The starting design was a nanobody modelled against Rpo6, a subunit of archaeal DNA-directed RNA polymerase.

Target sequence: MDFESREIAPQDSQVLIGPPTLTRFERARIIGSRSLQLSLGAPILVDSSKKFNDTISIAVEELNLKVLPISIRRILPNGLYQDIPIDWLK

Starting nanobody: EVQLVESGGGVVQPGRSLRLSCAASGFTFSSSEMHWVRQAPGKGLEWIGYIDDLGDTDYNPSLKSLVTISRDDSTNTLYLQMNSLRAEDTAIYYCAKIGTSVGGKRGPGDEPYWGKGTLVTVSS

Co-folded model of the target and the binder:
């Protein structure tokens, strides 16, 4: 089994693994992870003059405004992967 | 142990249709996103499409008109319907779970898997 990971480097910044949108599971993972960070005291990355009721709402707004500097990694079983900045998706 | 077993491949004439099956075990199939990928001789892997746990699908734009993915959660079986086959569709076809990490971290159940593949040869 080759356990080393290899990145696919797309020529034109296209999504080559999976759909061009965040899948439902990927979105939930991002929101859940960020909501936990916020509840542990991480700085809010959106305009805090807007009123938010909970950390999930803040995380959703941060994701929708694409201010989260985060990528997802989609990994094929042979070790190929693509790191996809979330602003390429949706 | 996760197992994915593809079947239904073989030699077919151009223009014909073929349906591939993937028998899944060792994980909760009904809660999983499932993918089809293929590898033609001498080429890299090509993602065909996926189906999520609610049955919603999306496809590689270059293949969208030629393929349909479906699932039967009562039999833990994934399907790929291919129509109007061409010589360039000759490839090993794999059903797969694709791994995902966010911020460089994997959780339980995020390991990628595929089966041994099933060979489709489109030849006159």
């Amino acid at each position: 089994m080759d356990f080393e990971s290899r990145e696919i480097a797309p020529q034109d910044s296209q999504v080559l693994i999976g759909p061009p949108t965040l899948t439902r599971f990927e979105r939930a993972r991002i929101i859940g992870s960020r909501s936990l960070q916020l509840s542990l005291g991480a700085p809010i990355l959106v305009d805090s003059s807007k009123k938010f009721n909970d950390t999930i709402s803040i995380a959703v707004e941060e994701l929708n405004l694409k201010v989260l500097p985060i990528s997802i990694r989609r990994i094929l079983p042979n070790g190929l992967y693509q790191d996809i900045p979330i602003d390429w998706l949706k | 142990e996760v197992q994915l077993v593809e079947s239904g491949g073989g030699v077919v004439q151009p223009g014909r249709s073929l349906r591939l099956s993937c028998a899944a075990s060792g994980f909760t199939f009904s809660s999983s996103e499932m993918h089809w990928v293929r590898q033609a001789p001498g080429k890299g892997l090509e993602w065909i499409g996926y189906i999520d746990d609610l049955g919603d699908t999306d496809y590689n734009p270059s293949l969208k008109s030629l393929v349909t993915i479906s699932r039967d959660d009562s039999t833990n079986t994934l399907y790929l319907q291919m129509n109007s086959l061409r010589a360039e569709d000759t490839a090993i076809y794999y059903c797969a779970k694709i791994g995902t990490s966010v911020g460089g971290k994997r959780g339980p159940g995020d390991e990628p898997y595929w089966g041994k593949g099933t060979l489709v040869t489109v030849s006159s």

Residues are numbered sequentially along each chain, not by an antibody scheme. The binder's CDR3 loop ran along a target strand, with Gly99 and Ser101 making backbone hydrogen bonds to target Ile75 and Arg73. Binder Trp47, Tyr50 and Asp58 gathered around target Pro19, while binder Asp53 and Asp110 formed salt bridges with target Arg24 and Arg29. All structures and binding effects here are computed predictions, and experiments might show otherwise.

## Mutant 1: positions 106 and 112

Tryptophan in place of Arg106, with phenylalanine in place of Pro112, was predicted to be damaging. Arg106 had no stable contact, but Pro112 had rested against target Ile75, Leu76 and Pro77, where a larger ring may have fitted poorly. The mutant could not be placed reliably on the target, so the cause remained uncertain.

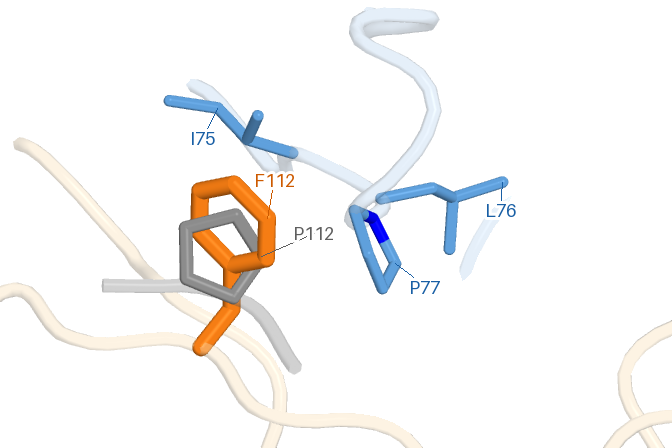
Phenylalanine in place of Pro112, with the old side chain gray, the new one orange, and target Ile75, Leu76 and Pro77 blue. Each close-up shows one of several predicted models, with close polar atoms joined by dashes; the discussion ignores those that don't recur across predictions.

## Mutant 2: position 103

Alanine in place of Gly103 was predicted to be tolerated, without gain. The glycine had only grazed target Ile70 and Ser71, and no dependable structure showed what the added methyl group did. The starting design remained the running best.

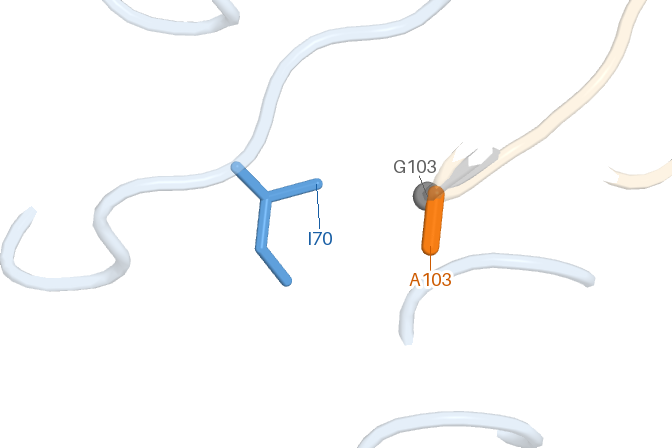
Alanine in place of Gly103, near target Ile70.

## Mutant 3: positions 102 and 107

With isoleucine in place of Val102 and glutamine in place of Gly107, the nanobody was expected to be a stronger binder. Ile102 kept the valine's contact with target Ile30 and also reached Arg29 and Ile72. Gln107 lay against target Arg29, which the glycine had scarcely reached, although binder Thr100 lost its packing against target Glu26. Either larger side chain could have helped by covering more surface, and both were carried forward.

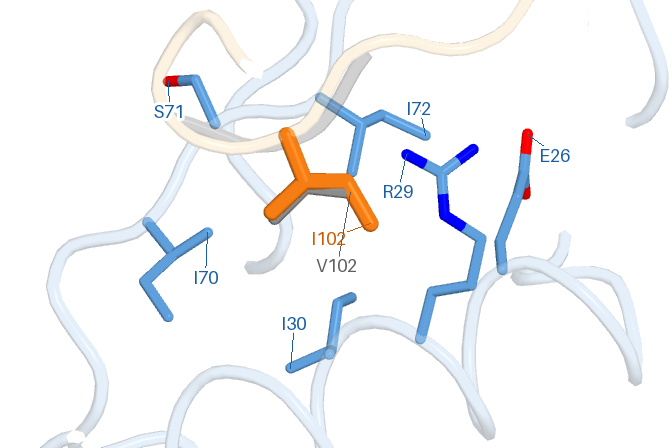
Isoleucine in place of Val102, among target residues including Arg29, Ile30 and Ile72.

## Mutant 4: position 101

Isoleucine in place of Ser101 left predicted binding about the same. The backbone hydrogen bond to target Arg73 persisted, and the new side chain lay across target Arg73 and Ile75. The added contact brought no evident benefit, and the replacement was not kept.

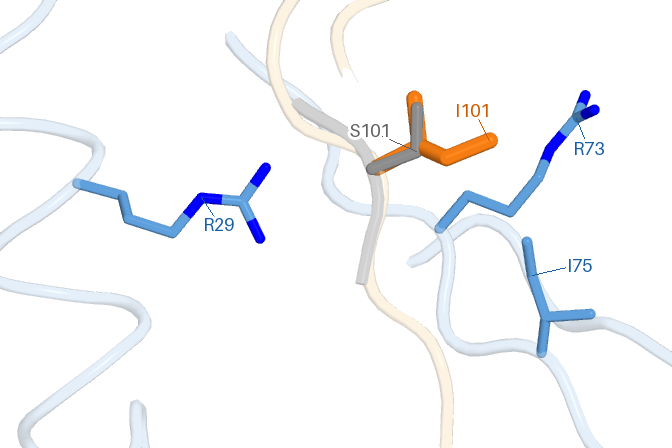
Isoleucine in place of Ser101, with target Arg29, Arg73 and Ile75.

## Mutant 5: positions 53 and 112

Glutamate in place of Asp53 and aspartate in place of Pro112 were expected to give a weaker binder. Asp53 had paired with target Arg24, and Pro112 had met target Ile75, Leu76 and Pro77. A longer acid might have disturbed the salt bridge, or a charge might have been unwelcome on that nonpolar patch. The modelled complex was too uncertain to decide, and both replacements were dropped.

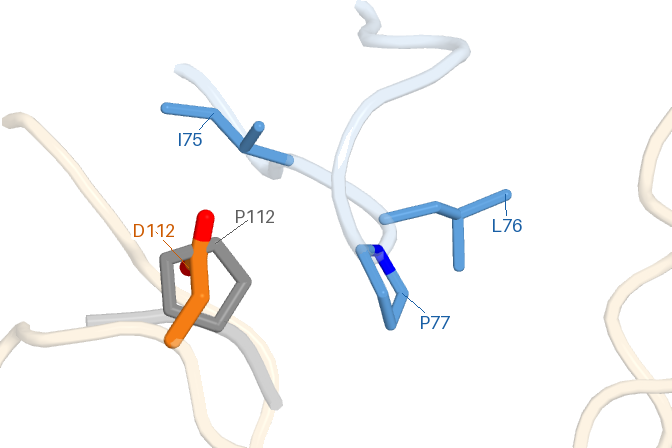
Aspartate in place of Pro112, beside target Ile75, Leu76 and Pro77.

## Mutant 6: positions 100 and 107

Isoleucine in place of Thr100, together with arginine in place of Gln107, was predicted to be tolerated but no better. Where the threonine had made only glancing contacts, Ile100 met target Phe25, and binder Ser101 gained packing against target Arg73. Arg107 still touched target Arg29 but brought two positive charges close together. Repulsion may have cancelled a packing gain, and the running best stood.

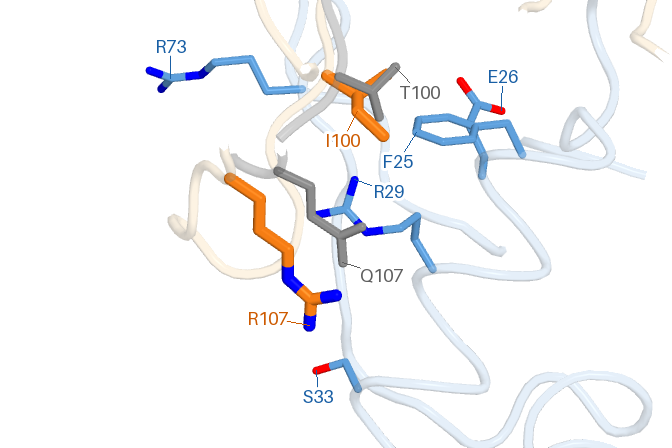
Isoleucine in place of Thr100 and arginine in place of Gln107, near target Phe25, Glu26 and Arg29.

## Mutant 7: positions 101, 103 and 110

Isoleucine in place of Ser101, phenylalanine in place of Gly103 and alanine in place of Asp110 were together predicted to be advantageous. Phe103 spread over Ile30, Ser33, Arg34 and Gln37 of the target helix and over target Ile70, surface that glycine had no side chain to cover. Ile101 again lay across target Arg73 and Ile75. Ala110 gave up the salt bridge to target Arg29, and binder Pro112 lost contact with target Leu76.

Because Ile101 alone had changed little, the new ring was a plausible source of the gain, but its effect was not separated from the others. All three replacements entered the running best.

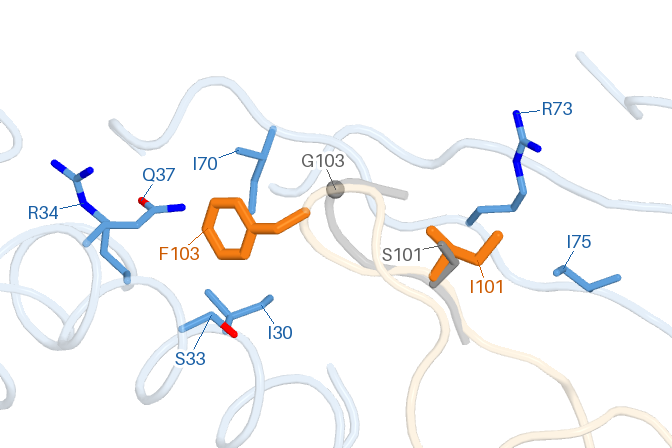
Isoleucine in place of Ser101 and phenylalanine in place of Gly103, with target Ile30, Ser33, Arg34, Gln37, Ile70, Arg73 and Ile75.

## Mutant 8: positions 33, 53 and 99

This mutant carried aspartate in place of Glu33, glutamine in place of Asp53 and arginine in place of Gly99, a set predicted to be tolerated without improvement. The shorter Asp33 lost the hydrogen bond to target Thr23 and the contact with Phe25. Gln53 lost the salt bridge to target Arg24, while Arg99 kept the backbone bond to target Ile75.

Elsewhere, binder Leu45 and Phe103 lost some packing, but binder Asp56 paired with target Arg24 and binder Thr100 hydrogen-bonded to target Glu26. These new partnerships may have offset the losses. None of the replacements was retained.

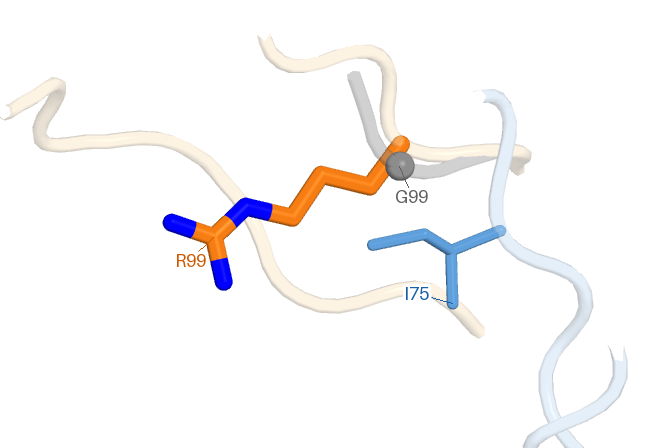
Arginine in place of Gly99, next to target Ile75.

## Mutant 9: position 102

Threonine in place of Ile102 was predicted to be damaging. It still touched target Ile30 and Ile72 but no longer reached Glu26, and contacts gained by binder Thr100 and Pro112 did not compensate. A smaller side chain bearing a hydroxyl probably suited the two target isoleucines less well, so Ile102 stayed.

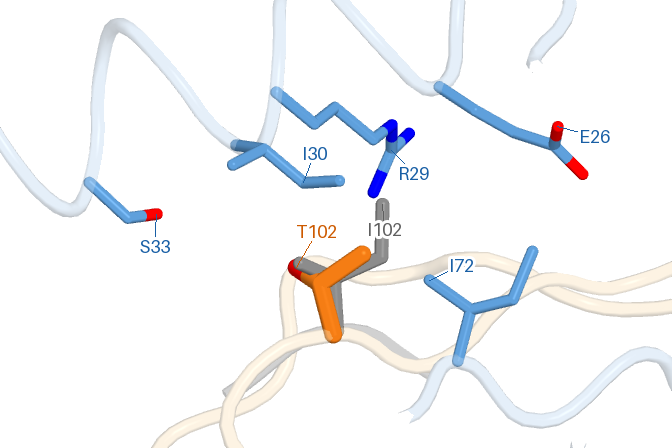
Threonine in place of Ile102, among target residues including Glu26, Ile30 and Ile72.

## Mutant 10: position 50

With histidine in place of Tyr50, a weaker binder was expected. Tyrosine had spanned target Pro19 and Thr23, whereas histidine reached only Pro19. The smaller, more polar ring apparently covered this loop less well and was not adopted.

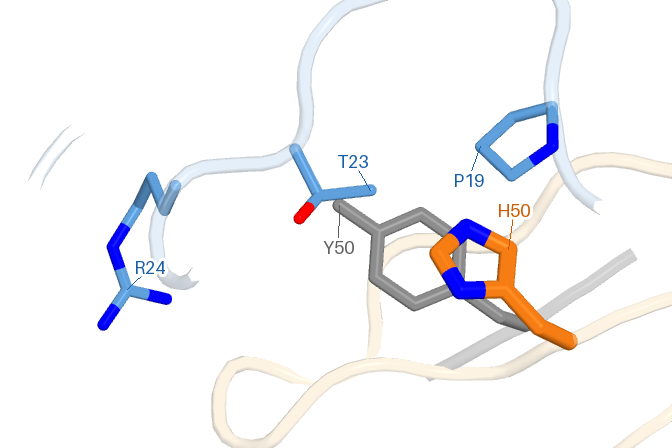
Histidine in place of Tyr50, with target Pro19, Thr23 and Arg24.

## Mutant 11: position 100

Isoleucine in place of Thr100, this time alone, was predicted to be advantageous. Threonine had only brushed target Glu26 and Arg73, while isoleucine settled against target Phe25 and Glu26, probably burying more nonpolar surface. This mutant became the running best. In mutant 6, Arg107 may have masked the same benefit, although the surrounding loop had also changed since then.

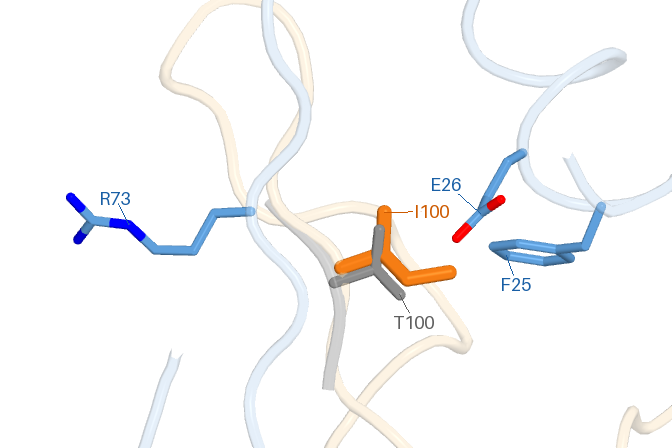
Isoleucine in place of Thr100, with target Phe25, Glu26 and Arg73.

## Mutant 12: positions 58 and 107

Serine in place of Asp58 and aspartate in place of Gln107 were predicted to be severely damaging. Ser58 preserved the contact with target Pro19. Asp107 gained a salt bridge to target Arg29 but lost the glutamine's contact with target Phe25. Other interactions of the running best also disappeared: binder Glu33's hydrogen bond to the Phe25 backbone, binder Ala110's packing against Phe25, and binder Pro108's backbone hydrogen bond to Arg29. The new charge pair seemingly could not repay the loss of this network, and the mutant was discarded.

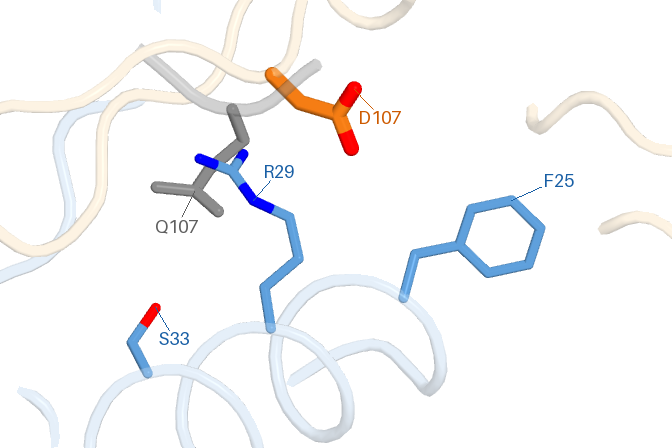
Aspartate in place of Gln107, with target Phe25, Arg29 and Ser33.

## Mutant 13: positions 107 and 110

A nanobody with tryptophan in place of Gln107 and leucine in place of Ala110 was expected to be a much weaker binder. Both original residues had touched target Phe25, and Gln107 had also met target Arg29. Two bulkier side chains may have crowded this area, though there was no trustworthy model of the complex to confirm it. Neither was kept.

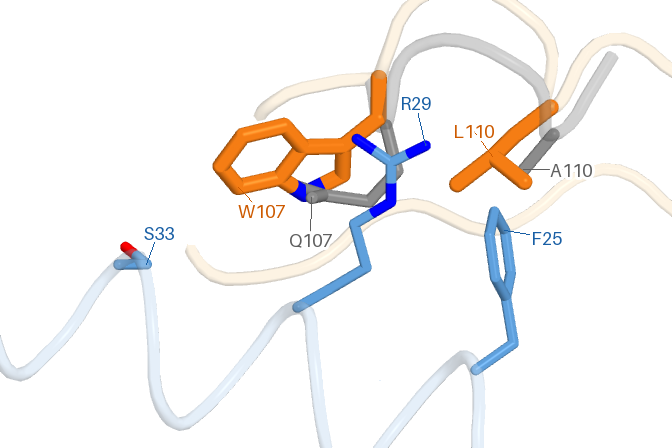
Tryptophan in place of Gln107 and leucine in place of Ala110, near target Phe25, Arg29 and Ser33.

## Mutant 14: positions 99 and 110

Serine in place of Gly99, combined with valine in place of Ala110, was predicted to be highly damaging. The backbone bond to target Ile75 and the contact with target Phe25 both survived, and only binder Ile98's contact with target Ile17 was lost. These changes did not readily explain so large an effect. The running best was unchanged.

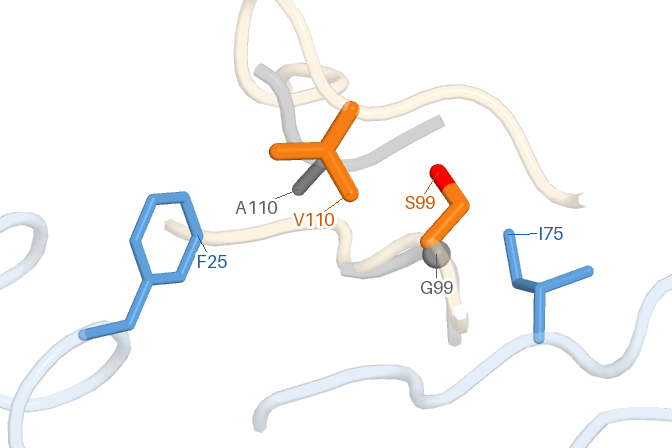
Serine in place of Gly99 and valine in place of Ala110, with target Phe25 and Ile75.

## Mutant 15: positions 50 and 113

Phenylalanine in place of Tyr50 and glutamate in place of Tyr113 were expected to make a stronger binder. Phe50 covered target Pro19 and Thr23 as tyrosine had, suggesting that the hydroxyl was dispensable. Position 113 remained only marginally in contact with target Pro77. The contacts did not reveal the source of the gain, and both replacements were carried forward.

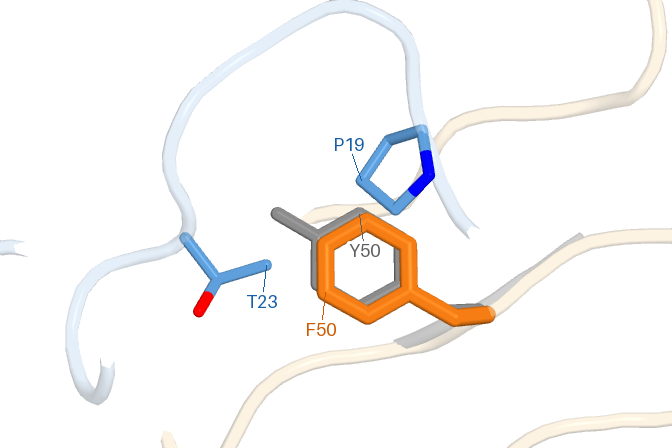
Phenylalanine in place of Tyr50, beside target Pro19 and Thr23.

## Mutant 16: positions 99, 100 and 108

Lysine in place of Gly99, tyrosine in place of Ile100 and asparagine in place of Pro108 were predicted to be very damaging. Gly99 and Pro108 had made backbone hydrogen bonds to target Ile75 and Arg29, and Ile100 had leaned on target Phe25 and Glu26. Added bulk or the loss of proline's rigidity might have upset the loop, but no reliable binding arrangement emerged. The mutant was set aside.

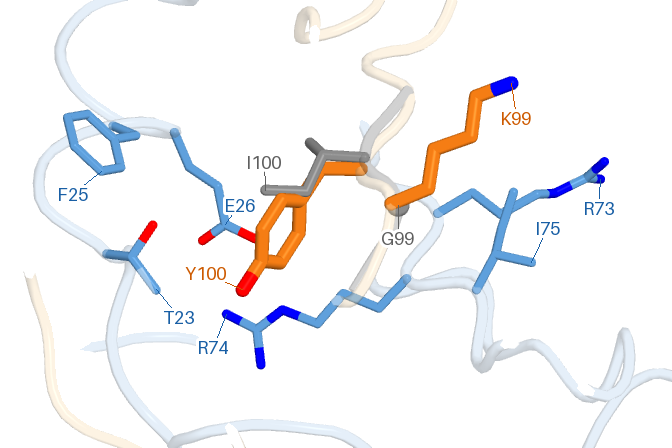
Tyrosine in place of Ile100 and lysine in place of Gly99, near target residues including Phe25, Glu26 and Ile75.

## The resulting design

Mutant 15 was the best design overall. It was expected to be a much stronger binder than the starting nanobody, and its interface was predicted with moderate confidence. It differed from the start by Phe50, Ile100, Ile101, Ile102, Phe103, Gln107, Ala110 and Glu113.

Final sequence: EVQLVESGGGVVQPGRSLRLSCAASGFTFSSSEMHWVRQAPGKGLEWIGFIDDLGDTDYNPSLKSLVTISRDDSTNTLYLQMNSLRAEDTAIYYCAKIGIIIFGKRQPGAEPEWGKGTLVTVSS

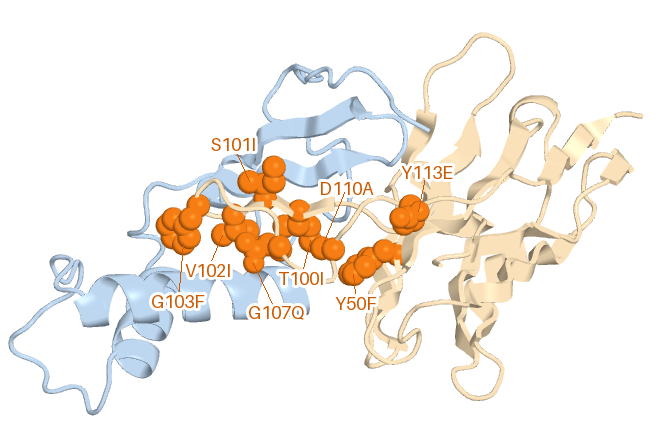
The whole final complex, with the target pale blue, the binder pale orange and the side chains that differ from the start as orange spheres.

## What the predictions favored

The predictions favored a CDR3 that paired its backbone with the target strand at binder positions 99 and 101 and laid hydrophobic side chains against the neighboring helix. Single replacements supported isoleucine over threonine at both position 100, against target Phe25, and position 102, against target Ile30 and Ile72. Phenylalanine at 103, glutamine at 107 and alanine at 110 belonged to favorable combinations, though none was tested alone.

Outside CDR3, the preferred residue at position 50 had an aromatic ring able to span target Pro19 and Thr23. Binder Glu33 and Asp53 supplied polar partners for target Thr23 and Arg24, although their joint loss was tolerated in one mutant. Binder Leu45, Trp47 and Trp114, along with Ile98 in CDR3, provided further packing and were never varied.

The predictions disfavored histidine at 50 and threonine at 102. Less certainly, because these changes came in groups, they argued against phenylalanine or aspartate at 112, aspartate or tryptophan at 107, and enlarging Ala110 to valine or leucine. Overall, they favored closely fitted nonpolar contact, with the hydrogen bonds around target Phe25 and Arg29 preserved, over added charge or bulk alone.